# Side-chain recognition between a minibinder and a Larkinella protein

The target is a nucleotidyltransferase domain-containing protein from Larkinella.

Target sequence: MLHSSLQAKLPQLIALLKNHKVKRAYAFGSVCTDRFTTQSDIDLLIDFEISEPFDGYAENFWNLEEELQKLLNRSVDLVPQHTLRNPYFISSVNRTRIPLYE

Starting minibinder sequence: MIEKYFPYIFGIPRSALETPGSREELKEYIRAYRKIVEDLKKEGKGISEEDLRELIENLREFTRLVYESEEIDPDEAKRLNKKVSRLAMKLLFQ

Computed backbone of the complex, before any changes:
Amino acid sequence: MLHSSLQAKLPQLIALLKNHKVKRAYAFGSVCTDRFTTQSDIDLLIDFEISEPFDGYAENFWNLEEELQKLLNRSVDLVPQHTLRNPYFISSVNRTRIPLYE
Amino acid sequence: MIEKYFPYIFGIPRSALETPGSREELKEYIRAYRKIVEDLKKEGKGISEEDLRELIENLREFTRLVYESEEIDPDEAKRLNKKVSRLAMKLLFQ
């Protein structure tokens, strides 16, 4: 179940993600569990509309991360879906993930 | 074509550092950054010498953490990985 502090900001969060070319997004990790604390990062799995490298892609990613941290007032661990390679991490992500939008 | 570096240029997710196999995954990142440094030295015209030096120095520190530490502090690994990946990206897209 998605933590209420993230739910409260969900409309602004979704708008921000869409403005940065994110076609699908999920929350995962502690924010999706009862273990979420004020010290926890917010973990987001994102799928960009364009996944290939191009001019401005890195700036788009880092600007998005910075803006998310400002919106949510905490560290954000922003994970592009195409970077998932470690099967243990993939398992961990899949165990807790909740769609924000699809 | 920078496509071959692309997953690594974002750095490792902080949450992945707490999963099994993270040390081996970090070594893959280091190999990719070494390749970037090699390519920049050979083909990087107009790149900042100061930025390249900073990249190499931070990569050396990151390498020591990953290869020489008995236990890897995830916060330190994330900090160093982020610094290296941002410098590499800056130089690749100059």

Every structure here is computed, and every effect comes from comparing predicted interfaces rather than from measurement.

## The binder's loops and the helices around them

The first variant combines Y8D and P20T. In the starting design, binder Y8 hydrogen-bonds to target R85, while binder P20 rests on target Y88 and makes a backbone hydrogen bond to N86. The variant shows far poorer predicted binding and cannot be placed reliably on the target. The loop may need proline's rigidity, or the tyrosine's bond may matter, but the effects cannot be separated.

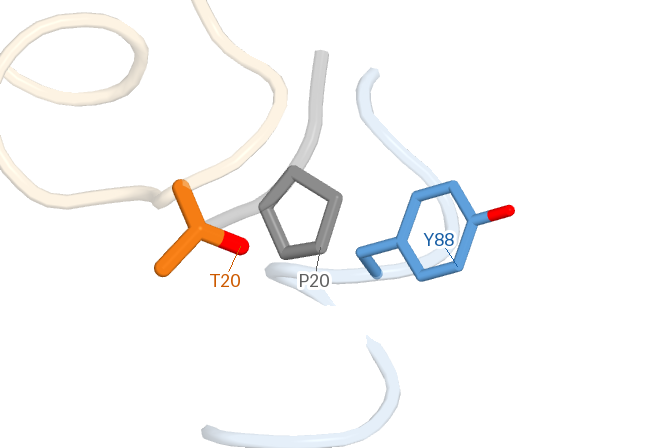
P20T beside target Y88, overlaid on the starting pose, with the old side chain gray, the new one orange and the target blue. These views use one predicted model apiece and draw its polar contacts as dashes; the description keeps to bonds found in a majority of the models.

The starting design, still the current lead, next receives Y8F and P13K. Binder Y8 bonds to target R85, and binder P13 lies against target V79 and F89. Predicted binding moves sharply downward, again without a dependable bound arrangement. Phenylalanine lacks tyrosine's hydroxyl, and lysine brings a charge to a nonpolar patch, so either could be responsible.

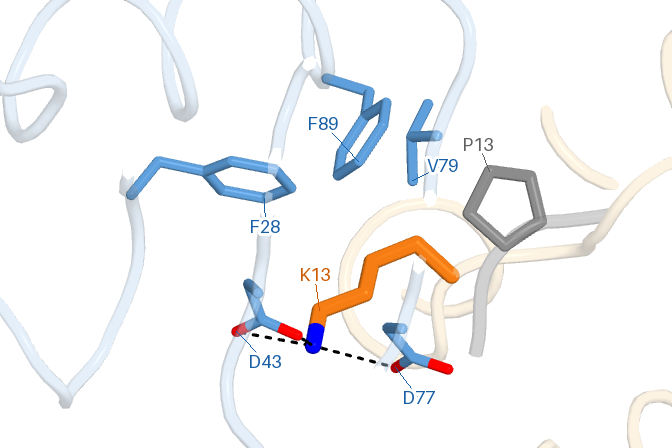
P13K among target F28, D43, D77, V79 and F89.

Y29Q alters a residue in binder helix 3 that has no consistent contact with the target. The modelled complex is likely tighter than with the current lead, and Y29Q is carried forward. Q29 makes no lasting contact either, but binder F6 gains packing against target E52 and a backbone hydrogen bond to H82, and binder P7 gains a backbone bond to target R85. The benefit appears indirect, perhaps through a shift in helix 1.

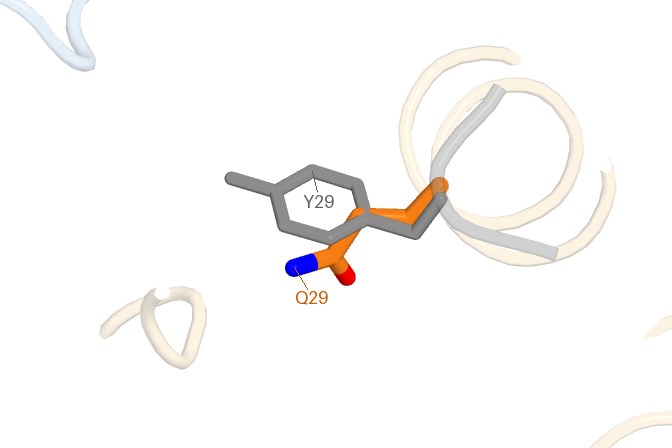
Y29Q, with no target residue near enough to be drawn.

## The surface around target Y57

F10Y and F93I are made together. Binder F10 reaches from a loop to target Y57, F61, P80, H82 and T83, while F93, in binder helix 5, covers target P53, Y57 and A58. Judged against the current lead, the variant's predicted hold is far looser. Y10 keeps only target T83, and I93 only target Y57. The added hydroxyl may fit poorly, or isoleucine may be too small to replace a ring.

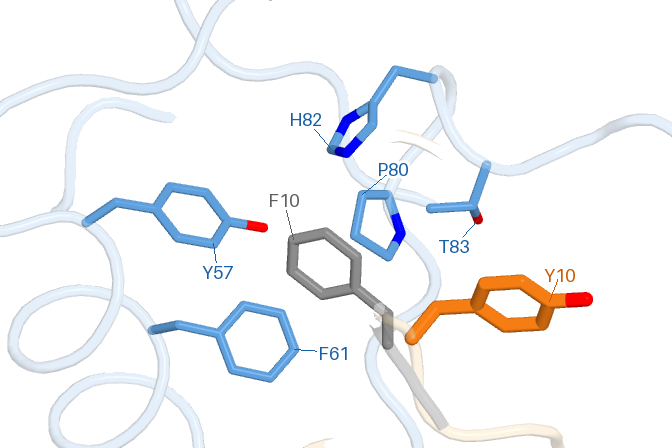
F10Y with target Y57, F61, P80, H82 and T83.

F6L replaces a ring in binder helix 1 that touches target E52, P53, Y57 and H82. The variant shows poorer computed binding. Leucine keeps the backbone bond to H82 but packs against target I50 and F54 instead, and binder I2 and F93 both lose target P53. This single substitution suggests that the aromatic ring helps seat its neighbours as well as itself.

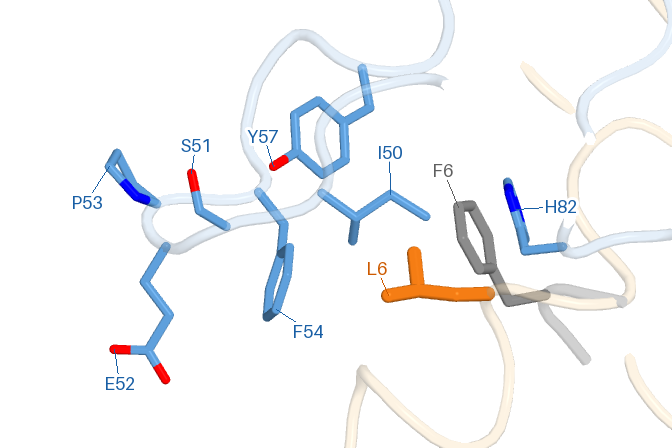
F6L with target I50, E52, P53, F54, Y57 and H82.

The next variant pairs F10P with T19V. Binder F10 occupies the site around target Y57 and F61, and binder T19, in another loop, leans on target F89. The predicted direction for binding is steeply downward. No reliable pose emerges, so contacts cannot explain the result, although proline both removes the aromatic ring and restricts the backbone.

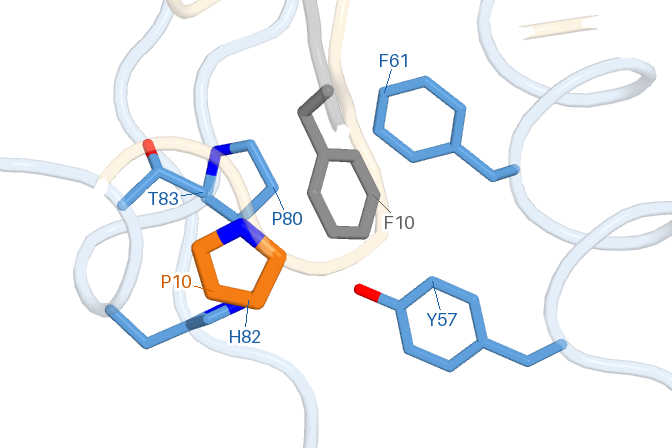
F10P overlaid on the current lead's pose, with target Y57, F61, P80, H82 and T83.

F10P is then paired with P7D, at a helix 1 position that makes a backbone hydrogen bond to target R85. The modelled complex is likely looser than with the current lead. D7 preserves that bond, but P10 reaches only target F61 and P80, giving up Y57, H82 and T83. Reduced packing at position 10 is the more plausible cause.

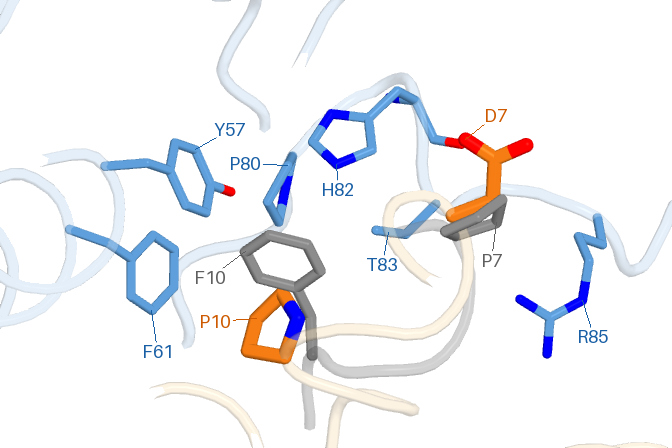
F10P and P7D with target Y57, F61, P80, H82, T83 and R85.

F10H changes the same loop residue, and R86W replaces an arginine in binder helix 5 that lies on target W62 and forms a salt bridge with E65. The variant's predicted hold is firmer than the current lead's, and both substitutions are kept. H10 still packs against target Y57, F61, P80 and T83 and adds a hydrogen bond to Y57. W86 loses the salt bridge but stays on target W62. A compact polar ring, a broader aromatic contact, or both could account for the gain.

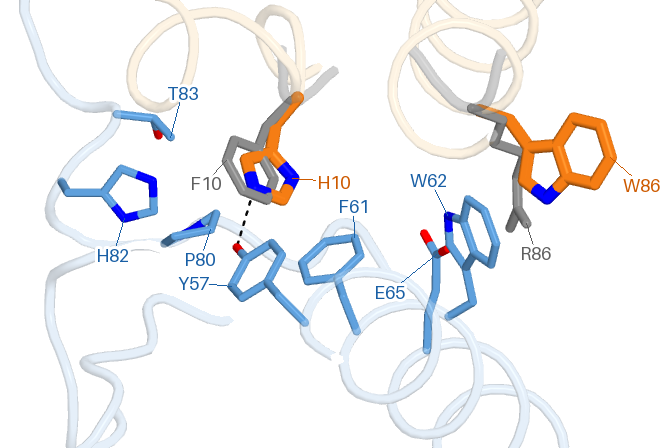
F10H and R86W with target Y57, F61, W62, E65, P80 and T83.

## Target residues 85 to 89 and binder helix 1

F6I and P20Y alter separate sites: binder F6 lies on target E52, P53, Y57 and H82, and binder P20 meets target N86 and Y88. The variant shows much poorer predicted binding. Y20 retains proline's contacts, whereas I6 touches only target F54 and Y57, and binder I2 and F93 again lose target P53. The resemblance to F6L points toward position 6, without clearing P20Y.

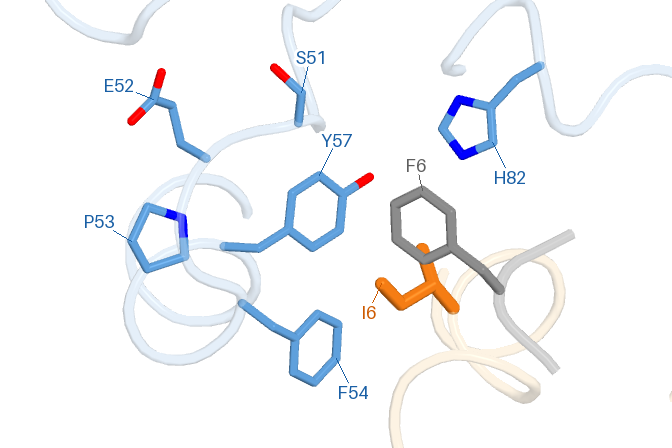
F6I with target E52, P53, F54, Y57 and H82.

E25Y comes with K78H. In binder helix 3, E25 hydrogen-bonds to target N86; in helix 5, K78 forms a salt bridge with target D41 and a hydrogen bond with S75. Computed binding moves upward, making this the current lead. Y25 lies along target R85, N86 and P87, and H78 hydrogen-bonds to target D77, which also gains a salt bridge from binder K82. Together these may outweigh the lost bonds, including binder F6's backbone bond to target H82.

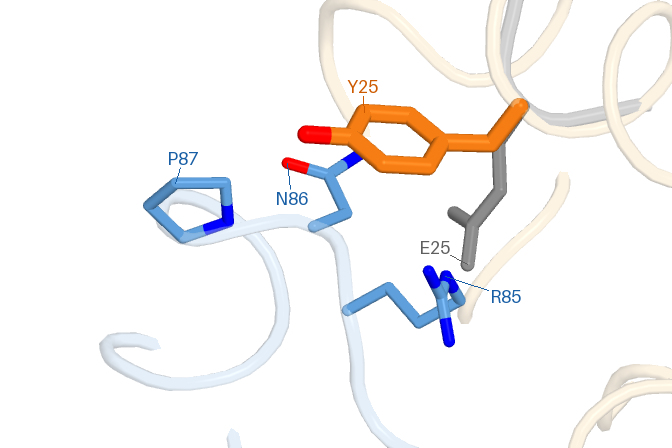
E25Y with target R85, N86 and P87.

F6W and P7D are neighbours in helix 1. Binder F6 covers target E52, P53, Y57 and H82, while binder P7 now only grazes target H82, T83 and R85. The modelled complex is likely about as tight as with the current lead, and neither substitution is kept. W6 maintains the packing and hydrogen-bonds to target S51 and H82, and D7 makes a backbone bond to target R85. Binder H78 and K82, however, release target D77. A larger aromatic ring seems tolerated, with gains and losses perhaps cancelling.

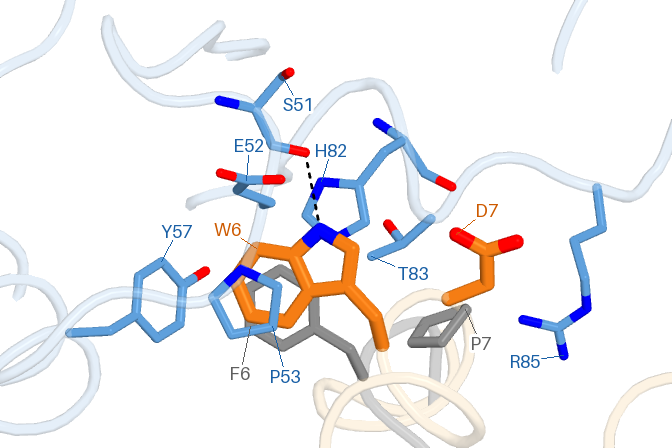
F6W and P7D with target S51, E52, P53, Y57, H82 and R85.

T19V is now made alone, where the binder's threonine rests on target F89. Judged against the current lead, its expected hold is looser. Valine touches both Y88 and F89 of the target, so the contacts do not explain the decline. Threonine's hydroxyl may help shape or solvate the binder loop.

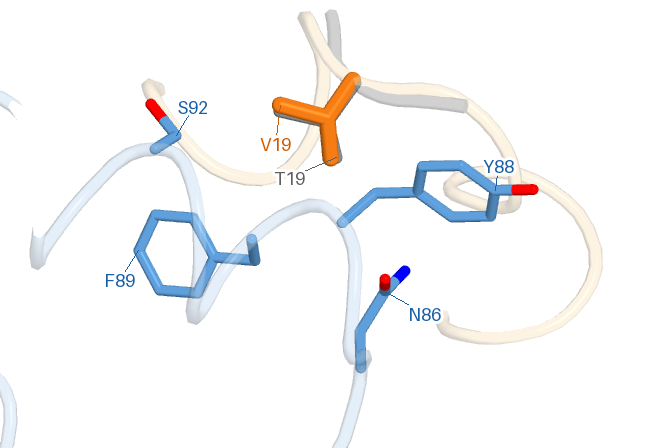
T19V with target N86, Y88, F89 and S92.

## Along binder helix 5

A16L and H78R change a helix 2 alanine that sits against target F89 and the histidine bonded to target D77. The variant shows far poorer modelled binding. L16 extends to target V93, and R78 forms salt bridges with target D41 and D77. Yet binder P13, P20 and Y25 lose contacts with target F89, N86 and R85, respectively. The larger side chains may make their local gains by displacing the surrounding interface.

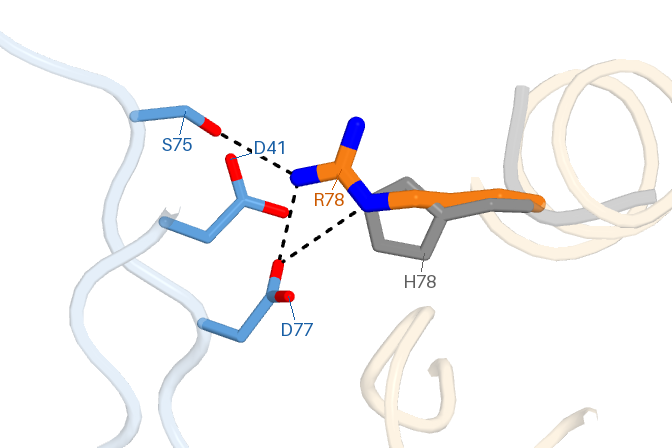
H78R with target D41, S75 and D77.

S22E is combined with F93Y. Binder S22 merely brushes target N86, whereas binder F93 packs against target P53, Y57 and A58. Predicted binding heads sharply downward. E22 gains a hydrogen bond to target N86, but Y93 retains only target A58, and binder K82 loses target D77. A hydroxyl may be hard to accommodate at position 93, though the new charge at 22 could contribute.

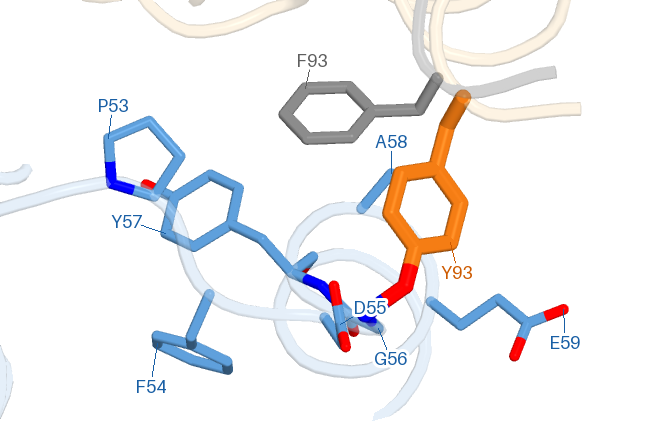
F93Y with target P53, F54, Y57, A58 and E59.

F6L returns alongside M89E. Binder F6 spans target E52, P53, Y57 and H82, and binder M89 nestles against target A58, F61 and W62. The computed complex is likely much looser than with the current lead. L6 keeps only target H82, and E89 only target W62, to which it hydrogen-bonds. Placing a carboxylate on a nonpolar surface probably adds to the cost of F6L.

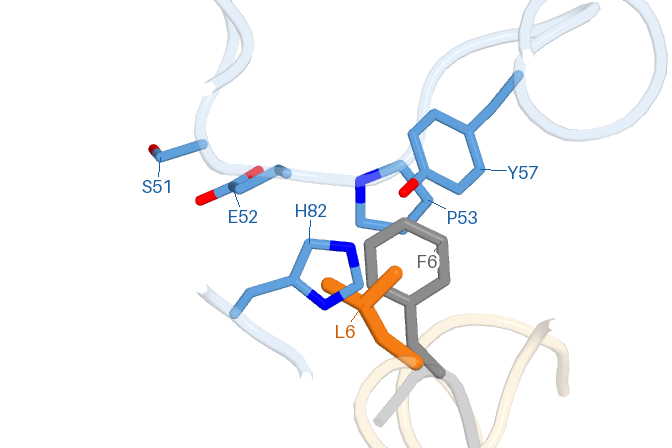
F6L with target S51, E52, P53, Y57 and H82.

F6A and F93L replace two binder rings that share target P53 and Y57. Against the current lead, the variant's predicted hold is far looser. A6 only skims target H82, L93 scarcely reaches target A58, and binder I2 and M89 lose target P53 and F61, respectively. The smaller side chains probably leave this surface poorly covered.

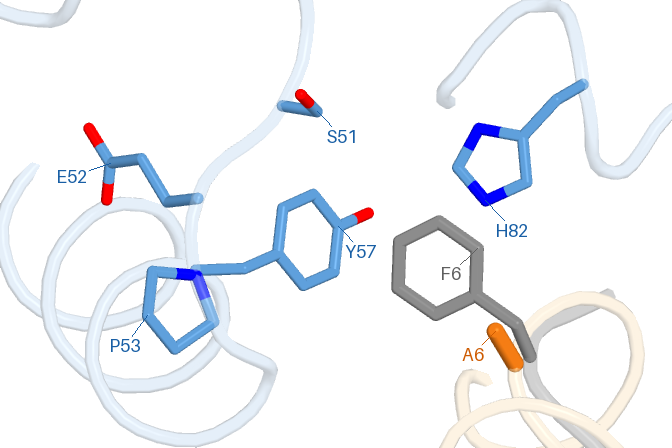
F6A with target S51, E52, P53, Y57 and H82.

## The interface as a whole

The best design carries F10H, E25Y, Y29Q, K78H and R86W. Its interface is modelled with confidence, and its predicted binding is far better than the starting design's.

Final sequence: MIEKYFPYIHGIPRSALETPGSREYLKEQIRAYRKIVEDLKKEGKGISEEDLRELIENLREFTRLVYESEEIDPDEAHRLNKKVSWLAMKLLFQ

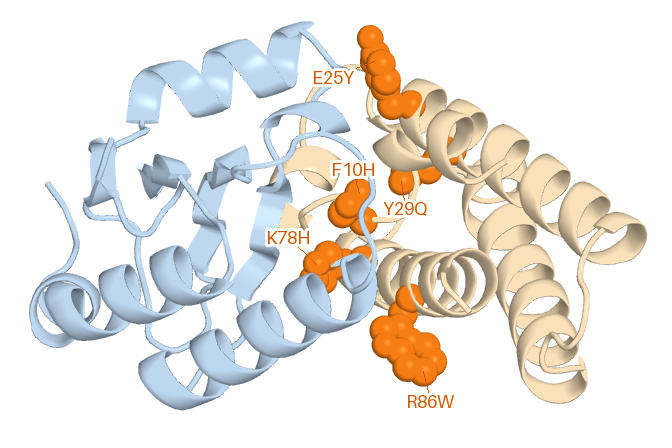
The final complex, with the target pale blue, the binder pale orange and the substituted side chains as orange spheres.

The predictions favor aromatic and nonpolar cover over target P53, Y57, A58, F61 and W62. On the binder, that means phenylalanine at 6 (tryptophan appears tolerated), phenylalanine at 93 and methionine at 89, with histidine at 10 and tryptophan at 86 favored as a pair. They also favor binder Y25 along target R85 to P87 together with binder H78, which joins K82 at target D77, and glutamine at binder position 29, away from direct contact.

Around target Y88 and F89, the predictions favor keeping the binder's compact P13, A16, T19 and P20, although only T19 is tested alone. They argue against aliphatic residues at 6 and valine at 19 and, less certainly because the substitutions are paired, against proline or tyrosine at 10, replacement of Y8 or F93, bulk at 16, and charge at 13 or 89. Added hydrogen bonds and salt bridges are not expected to compensate for disturbed packing.